Student: A phenylalanine stands out from a helix of this target, a bacterial histidine kinase, and our 67-residue minibinder rests against it.

The target sequence is: MEKKKILVIDDEAGLTRMLKRVLEDTGKFEVKTENLGYDGLATARTFMPDLIILDVIMPDVEGGFLAAQIKEDAQLKSIPIVFFTATATKEDTAAYRGVIGGYPFLAKPVTVNELLACIKKVLGK

The starting binder is: SPEAEELIRLIRETAAAAKEGGEKFARFMGDMLENISKLPPEEQRAHIRVLIKIARKELARARARNQ

The two are predicted to dock like this:
């Protein structure tokens, strides 16, 4: 069975390690993590994921700038991006039903159910 | 709306503060704003408020990097 490929770009190594474990334990996903925003574009090109989960605020590269690069990259622009951020609260998420400007947003901290539901909605599974 | 004007200002300042990639960032944000403009006005406000929170943090970080 072909697994969907997820790239998680977030500077918090403990978080990315946990997300990788949780998602891969479902048996449905192959997950690659990237803790340096600077490397995110190159890693995406090599991995060619079906979905990118992207932290908005990282110390080395602003997530909004990385997202802009991805959306203008000929090979990557069709890959859906889900933003993952501590900046938006759970109350904010409810007000916009988890989508801002056409992009899904997940508020940190996220439950396993919230994460999986978002992925299912984006990937259609 | 005053919120939309504030967000546009933050986008412009963030793009201008960037050493590289400001044009791509501005285009990306413009696409998001276009999608938001298609929503009922009360829903637009909710989206814009969250983007303002994010944009303020991004601008503050960009300015700190340029110090």
């Amino acid at each position: 069975m072909e697994k969907k490929k997820i790239l998680v770009i977030d500077d918090e190594a403990g978080l990315t390690r946990m997300l990788k474990r949780v998602l891969e334990d479902t048996g449905k996903f192959e997950v690659k993590t990237e803790n340096l925003g600077y490397d995110g574009l190159a890693t995406a090109r090599t991995f060619m994921p079906d979905l990118i989960i992207l932290d908005v605020i990282m110390p080395d590269v602003e997530g909004g700038f990385l997202a802009a690069q991805i959306k203008e990259d000929a090979q990557l622009k069709s890959i859906p991006i889900v933003f993952f951020t501590a900046t938006a609260t759970k109350e904010d998420t409810a007000a916009y039903r988890g989508v801002i400007g056409g992009y899904p947003f997940l508020a940190k901290p996220v439950t396993v159910n919230e994460l999986l539901a978002c992925i299912k909605k984006v990937l259609g599974k | 709306s005053p919120e939309a004007e504030e967000l546009i200002r933050l986008i412009r300042e963030t793009a201008a503060a960037a050493k590289e990639g400001g044009e791509k960032f501005a285009r990306f944000m413009g696409d998001m704003l276009e999608n938001i403009s298609k929503l009922p006005p009360e829903e637009q406000r909710a989206h814009i408020r969250v983007l303002i929170k994010i944009a303020r943090k991004e601008l503050a970080r960009a300015r700190a990097r340029n110090q």

How do they meet?

Tutor: That residue is target F65, touched by binder T14, A18 and F25. The binder's second helix also reaches target F83 and Y103, while its third runs from target Y96 and I100 toward E62. All structures and outcomes here come from computational prediction and assessment of the interface, not from measurement. Each variant is compared with the reference, the best design so far.

Student: True or false: with M to Y at position 32, predicted binding falls below the reference.

Tutor: True, far below. Binder M32, on the second helix, lies against target I100, G101, Y103 and F105. With tyrosine, the binder cannot be placed reliably. A rigid ring with a hydroxyl may fit poorly where flexible, nonpolar methionine can adapt.

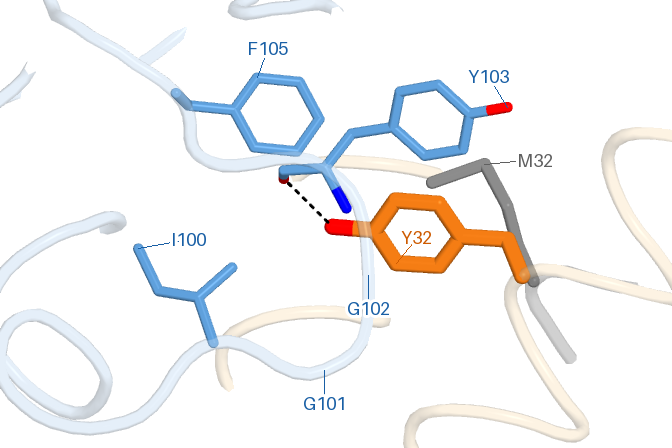
M to Y at position 32, with the old side chain gray, the new one orange, and target I100, G101, G102, Y103 and F105 blue. These views use one predicted model apiece and draw its polar contacts as dashes; the text follows the consensus of the predictions, so the two can differ.

Student: Would K to F at position 24 make the binder better?

Tutor: Probably not; it looks worse. Binder K24, on the second helix, rests against target E72, and with phenylalanine the docking becomes uncertain. Lysine's positive charge plausibly suits that acidic neighbor better than an aromatic ring does.

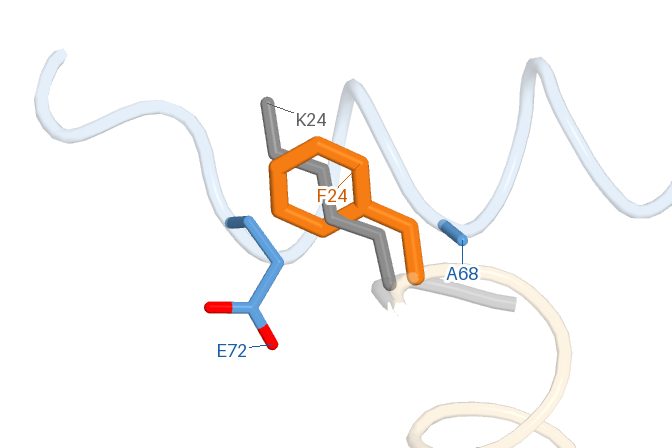
K to F at position 24, with target A68 and E72.

Student: Is binding preserved with G to L at position 22?

Tutor: No, it's predicted to drop sharply. Binder G22, early in the second helix, only grazes target F65, yet leucine leaves no dependable bound arrangement. So faint a contact explains little; perhaps the position needs glycine's small size or backbone freedom.

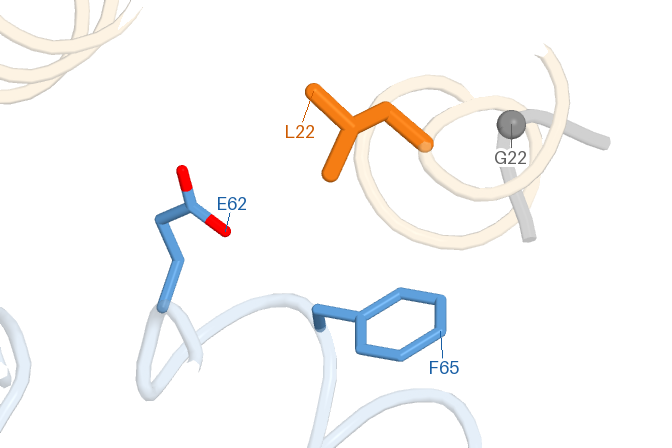
G to L at position 22, with target E62 and F65.

Student: True or false: with M to T at position 32, the binder no longer binds as well as the reference.

Tutor: True, it's expected to bind far less well, and no convincing complex emerges. Short, branched threonine probably cannot span the patch from target I100 to F105 as methionine does, and it is less suited to a helix.

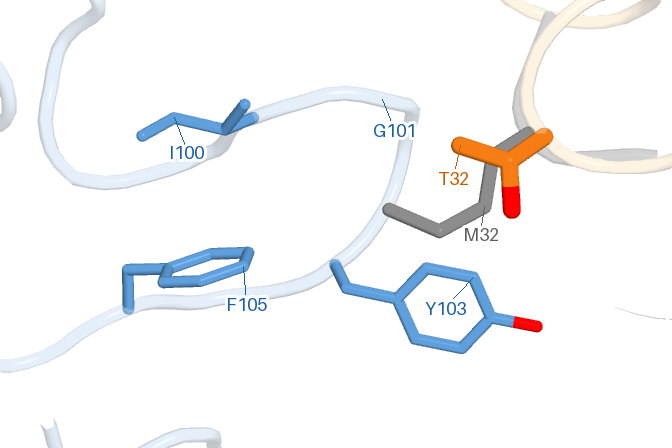
M to T at position 32, with target I100, G101, Y103 and F105.

Student: Would K to T at position 57 improve the binder?

Tutor: Probably not; it looks unchanged. This third-helix residue trades contact with target T87 for contact with target I57. The exchange seems roughly even, and the reference keeps its lysine.

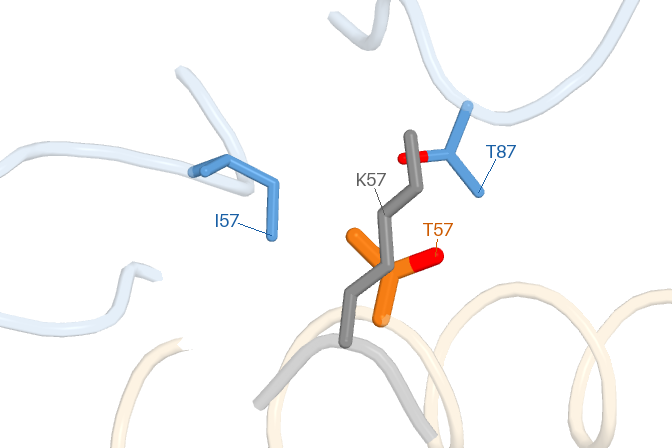
K to T at position 57, with target I57 and T87.

Student: Is binding preserved in the variant with R to N at both positions 61 and 65?

Tutor: Yes, essentially preserved in the prediction. On the third helix, binder R61 touches target I57 and hydrogen-bonds to the backbone of target M58, while binder R65 forms a salt bridge with target E62. Afterward, N61 lies against target E62, N65 just brushes target P59 and D60, and binder K57 picks up target I57. The gains may offset the losses. Neither replacement is kept.

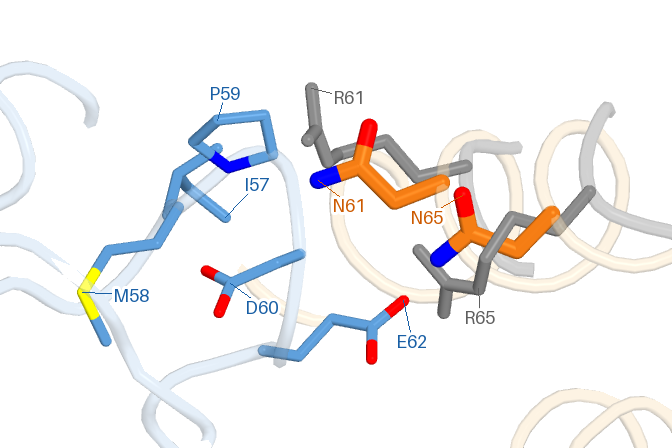
R to N at positions 61 and 65, with target I57, M58, P59, D60 and E62.

Student: True or false: with H to Q at position 47, the binder no longer matches the reference.

Tutor: False; it's predicted to bind better now. Like histidine, this third-helix glutamine touches target Y96 and I100 and hydrogen-bonds to the backbone of target V99. It adds a bond to the backbone of target G101, so its flexible amide probably matches this loop better. This variant becomes the reference.

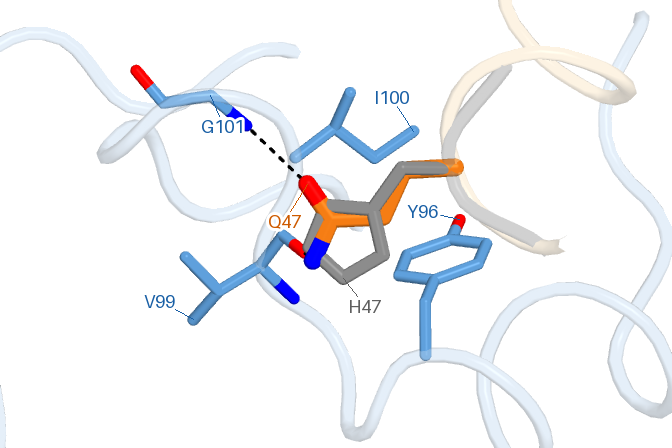
H to Q at position 47, with target Y96, V99, I100 and G101.

Student: Would K to Q at position 24, together with F to P at position 28, make the binder better?

Tutor: Probably not; it looks far worse. Binder K24 meets target E72, and binder F28 nestles among target A67, A68, K71, F83 and Y103. The variant has no trustworthy placement. Proline removes the aromatic ring and could disrupt the second helix, while glutamine removes a charge, but their effects cannot be separated here.

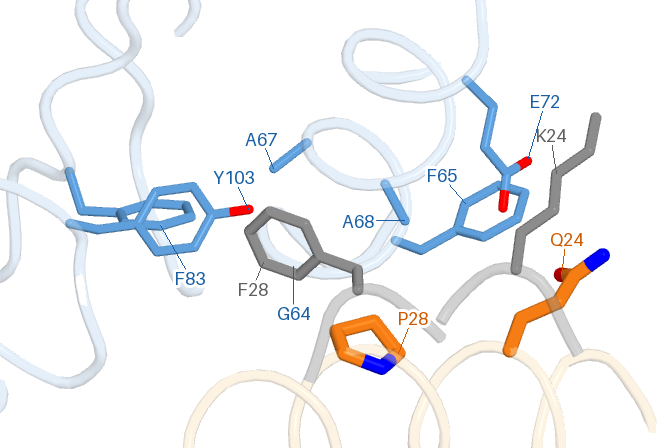
K to Q at position 24 and F to P at position 28, with target residues including A67, A68, E72, F83 and Y103.

Student: Is binding preserved with F to L at position 28?

Tutor: No, predicted binding is reduced. Leucine keeps target A67, A68 and Y103 but loses K71 and F83. Binder M32 gains target F83 while giving up I100, and binder K24 and N35 add contacts. Leucine is hydrophobic, but apparently too small to stand in for the ring.

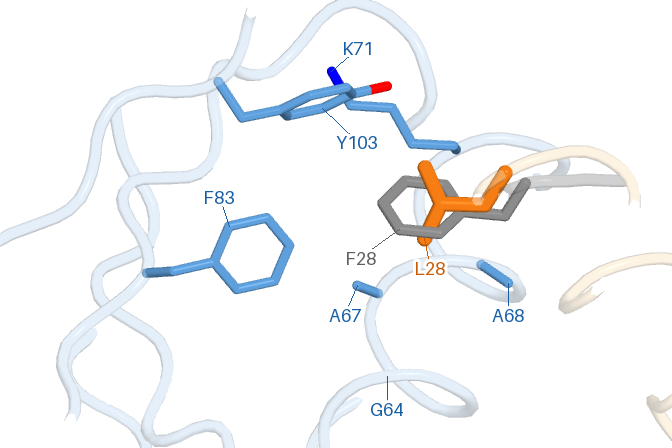
F to L at position 28, with target A67, A68, K71, F83 and Y103.

Student: True or false: E to T at position 58 weakens binding.

Tutor: False; modelled binding improves. Binder E58, on the third helix, puts a negative charge beside target E62. Neutral threonine keeps the contact, probably relieving repulsion, and binder R61 gains a salt bridge to that same glutamate. T58 joins Q47 in the reference.

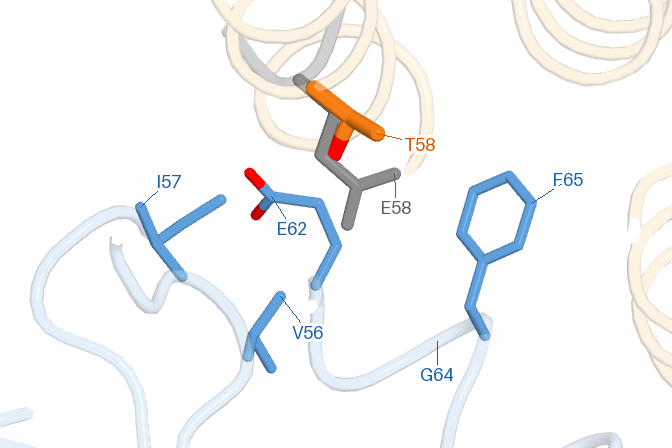
E to T at position 58, with target V56, I57, E62, G64 and F65.

Student: Would F to W at position 28 make the binder better?

Tutor: Probably not; it looks much worse. Tryptophan retains target A67, F83 and Y103 and reaches G64, but loses A68 and K71. Binder F25 loses target G64, although binder I54 gains target F105. The larger ring may sit differently and displace its neighbor. Taken with leucine, this suggests a pocket sized for phenylalanine.

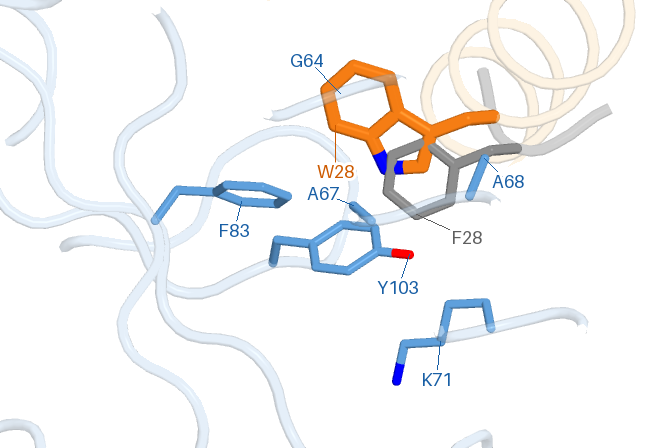
F to W at position 28, with target G64, A67, A68, K71, F83 and Y103.

Student: Is binding preserved with Q to E at position 47?

Tutor: Yes, it's expected to stay about the same. Glutamate keeps target I100 and the bond to the G101 backbone, but lets go of Y96 and V99. Binder R65 also loses a bond to the backbone of target P59. The G101 bond, shared by glutamine and glutamate but absent with histidine, may be what matters most here. Q47 stays.

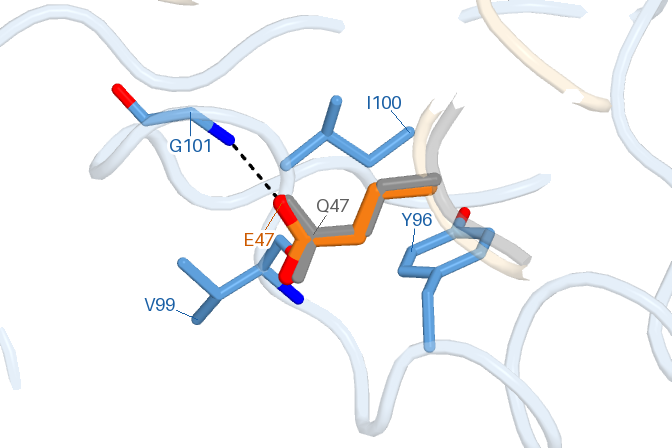
Q to E at position 47, with target Y96, V99, I100 and G101.

Student: True or false: with F to Y at position 25, the binder no longer binds as well as the reference.

Tutor: False; it's predicted to bind better. Either ring on the second helix lies against target G64 and F65. Elsewhere, binder R65 gains a hydrogen bond to the backbone of target M58. The added hydroxyl has no evident partner, so the local contacts don't explain the gain. Y25 is carried forward.

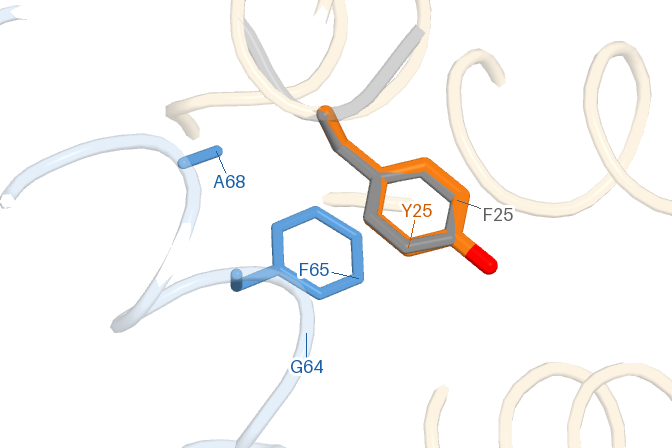
F to Y at position 25, with target G64, F65 and A68.

Student: Would T to E at position 58 improve this reference?

Tutor: Probably not; it looks worse. Threonine now touches target E62 and F65. Glutamate gains a hydrogen bond to the backbone of target G64, but loses F65 and again brings like charges together at E62. Those costs seem to outweigh the new bond.

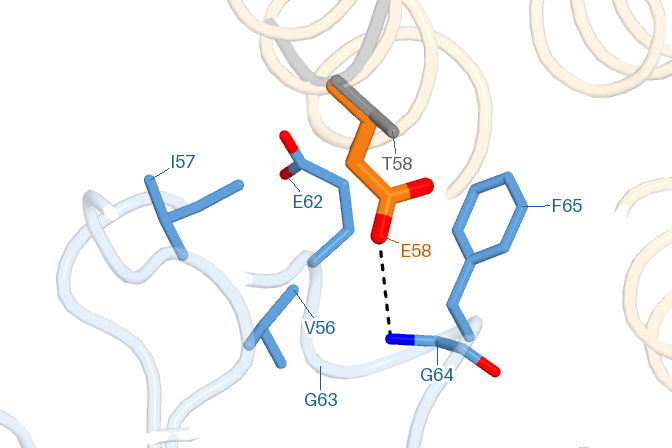
T to E at position 58, with target residues including E62, G64 and F65.

Student: Is binding preserved with L to F at position 51?

Tutor: No, it's reduced in the prediction. Binder L51, on the third helix, touches target I100, and phenylalanine adds G101 and F105. Binder N35 and E43 gain contacts too, but binder M32, A46 and V50 lose target I100, A95 and Y96, respectively. The extra bulk probably disturbs the surrounding fit.

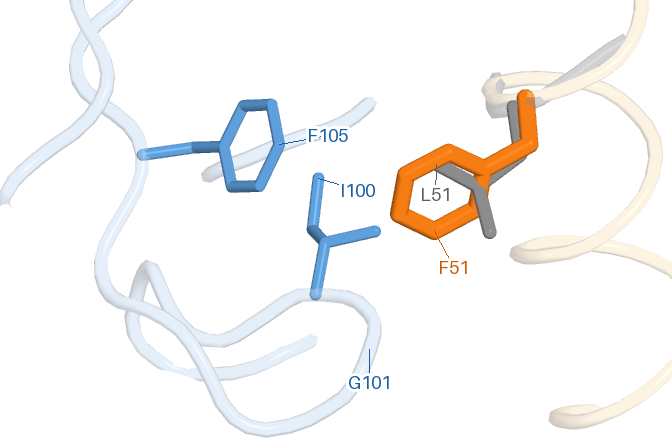
L to F at position 51, with target I100, G101 and F105.

Student: True or false: with Y to R at position 25 and T to V at position 58, binding falls short of the reference.

Tutor: True, modelled binding is weaker. Arginine keeps target F65 and forms a salt bridge with E62, but loses G64. Valine keeps target E62 but loses F65. Binder A46, I54 and R61 also lose some packing. The new charge pair may not repay these losses, though neither replacement can be blamed alone.

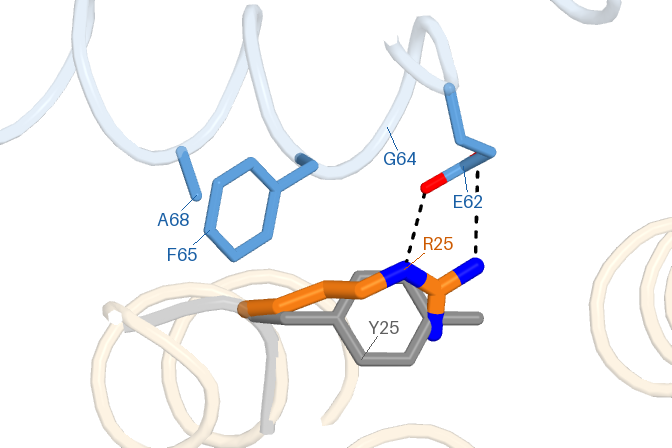
Y to R at position 25, with target E62, G64, F65 and A68.

Student: Would R to N at position 61, with A to I at position 62, make the binder better?

Tutor: Probably, yes. Binder N61 gives up arginine's contacts with target I57 and M58, and meets target E62 through a hydrogen bond in place of a salt bridge. Binder A62 has no consistent contact, whereas isoleucine reaches from the third helix to target E62 and F65. Binder R65 loses its bond to target M58. Covering more of target F65 plausibly helps, but no variant isolates either replacement. Both are kept.

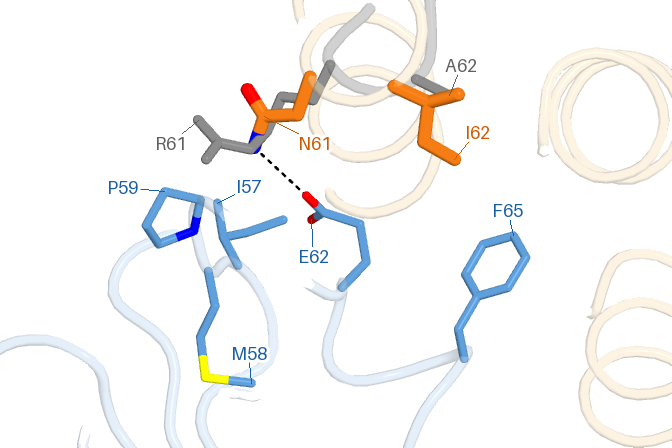
R to N at position 61 and A to I at position 62, with target I57, M58, P59, E62 and F65.

Student: Which design comes out best overall?

Tutor: That last variant, which is predicted to be far better than the start and has a confidently modelled interface. It carries F to Y at position 25, H to Q at position 47, E to T at position 58, R to N at position 61 and A to I at position 62.

Its sequence is: SPEAEELIRLIRETAAAAKEGGEKYARFMGDMLENISKLPPEEQRAQIRVLIKIARKTLANIRARNQ

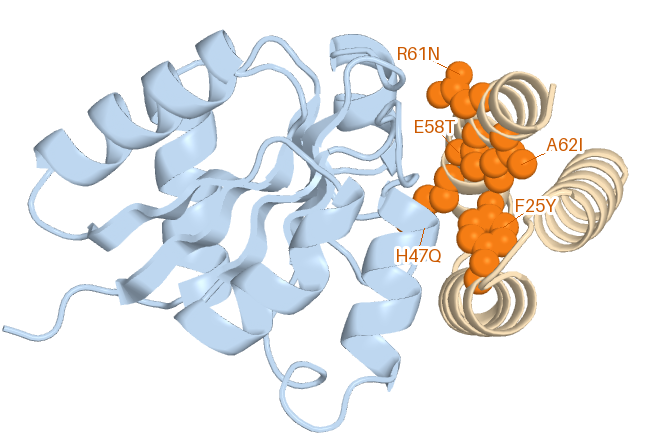
The whole final complex, with the target pale blue, the binder pale orange and the side chains that differ from the start as orange spheres.

Student: So what does this target want from a binder?

Tutor: The predictions favor a closely fitted hydrophobic center, with binder F28 against target F83 and Y103, and binder M32 and L51 against target I100. Beside it, they favor a polar side chain at position 47 that can hydrogen-bond to the backbone of target G101. Around target F65 and E62, they prefer binder Y25, neutral T58, and N61 paired with I62. Binder G22 and K24 are best retained, while positions 57 and 65 tolerate the polar replacements tried.

They argue against a negative charge at position 58, larger rings at 28, 32 or 51, and the smaller side chains tried at 28 or 32. Added contacts do not always help, especially when they come at the expense of the packing already there.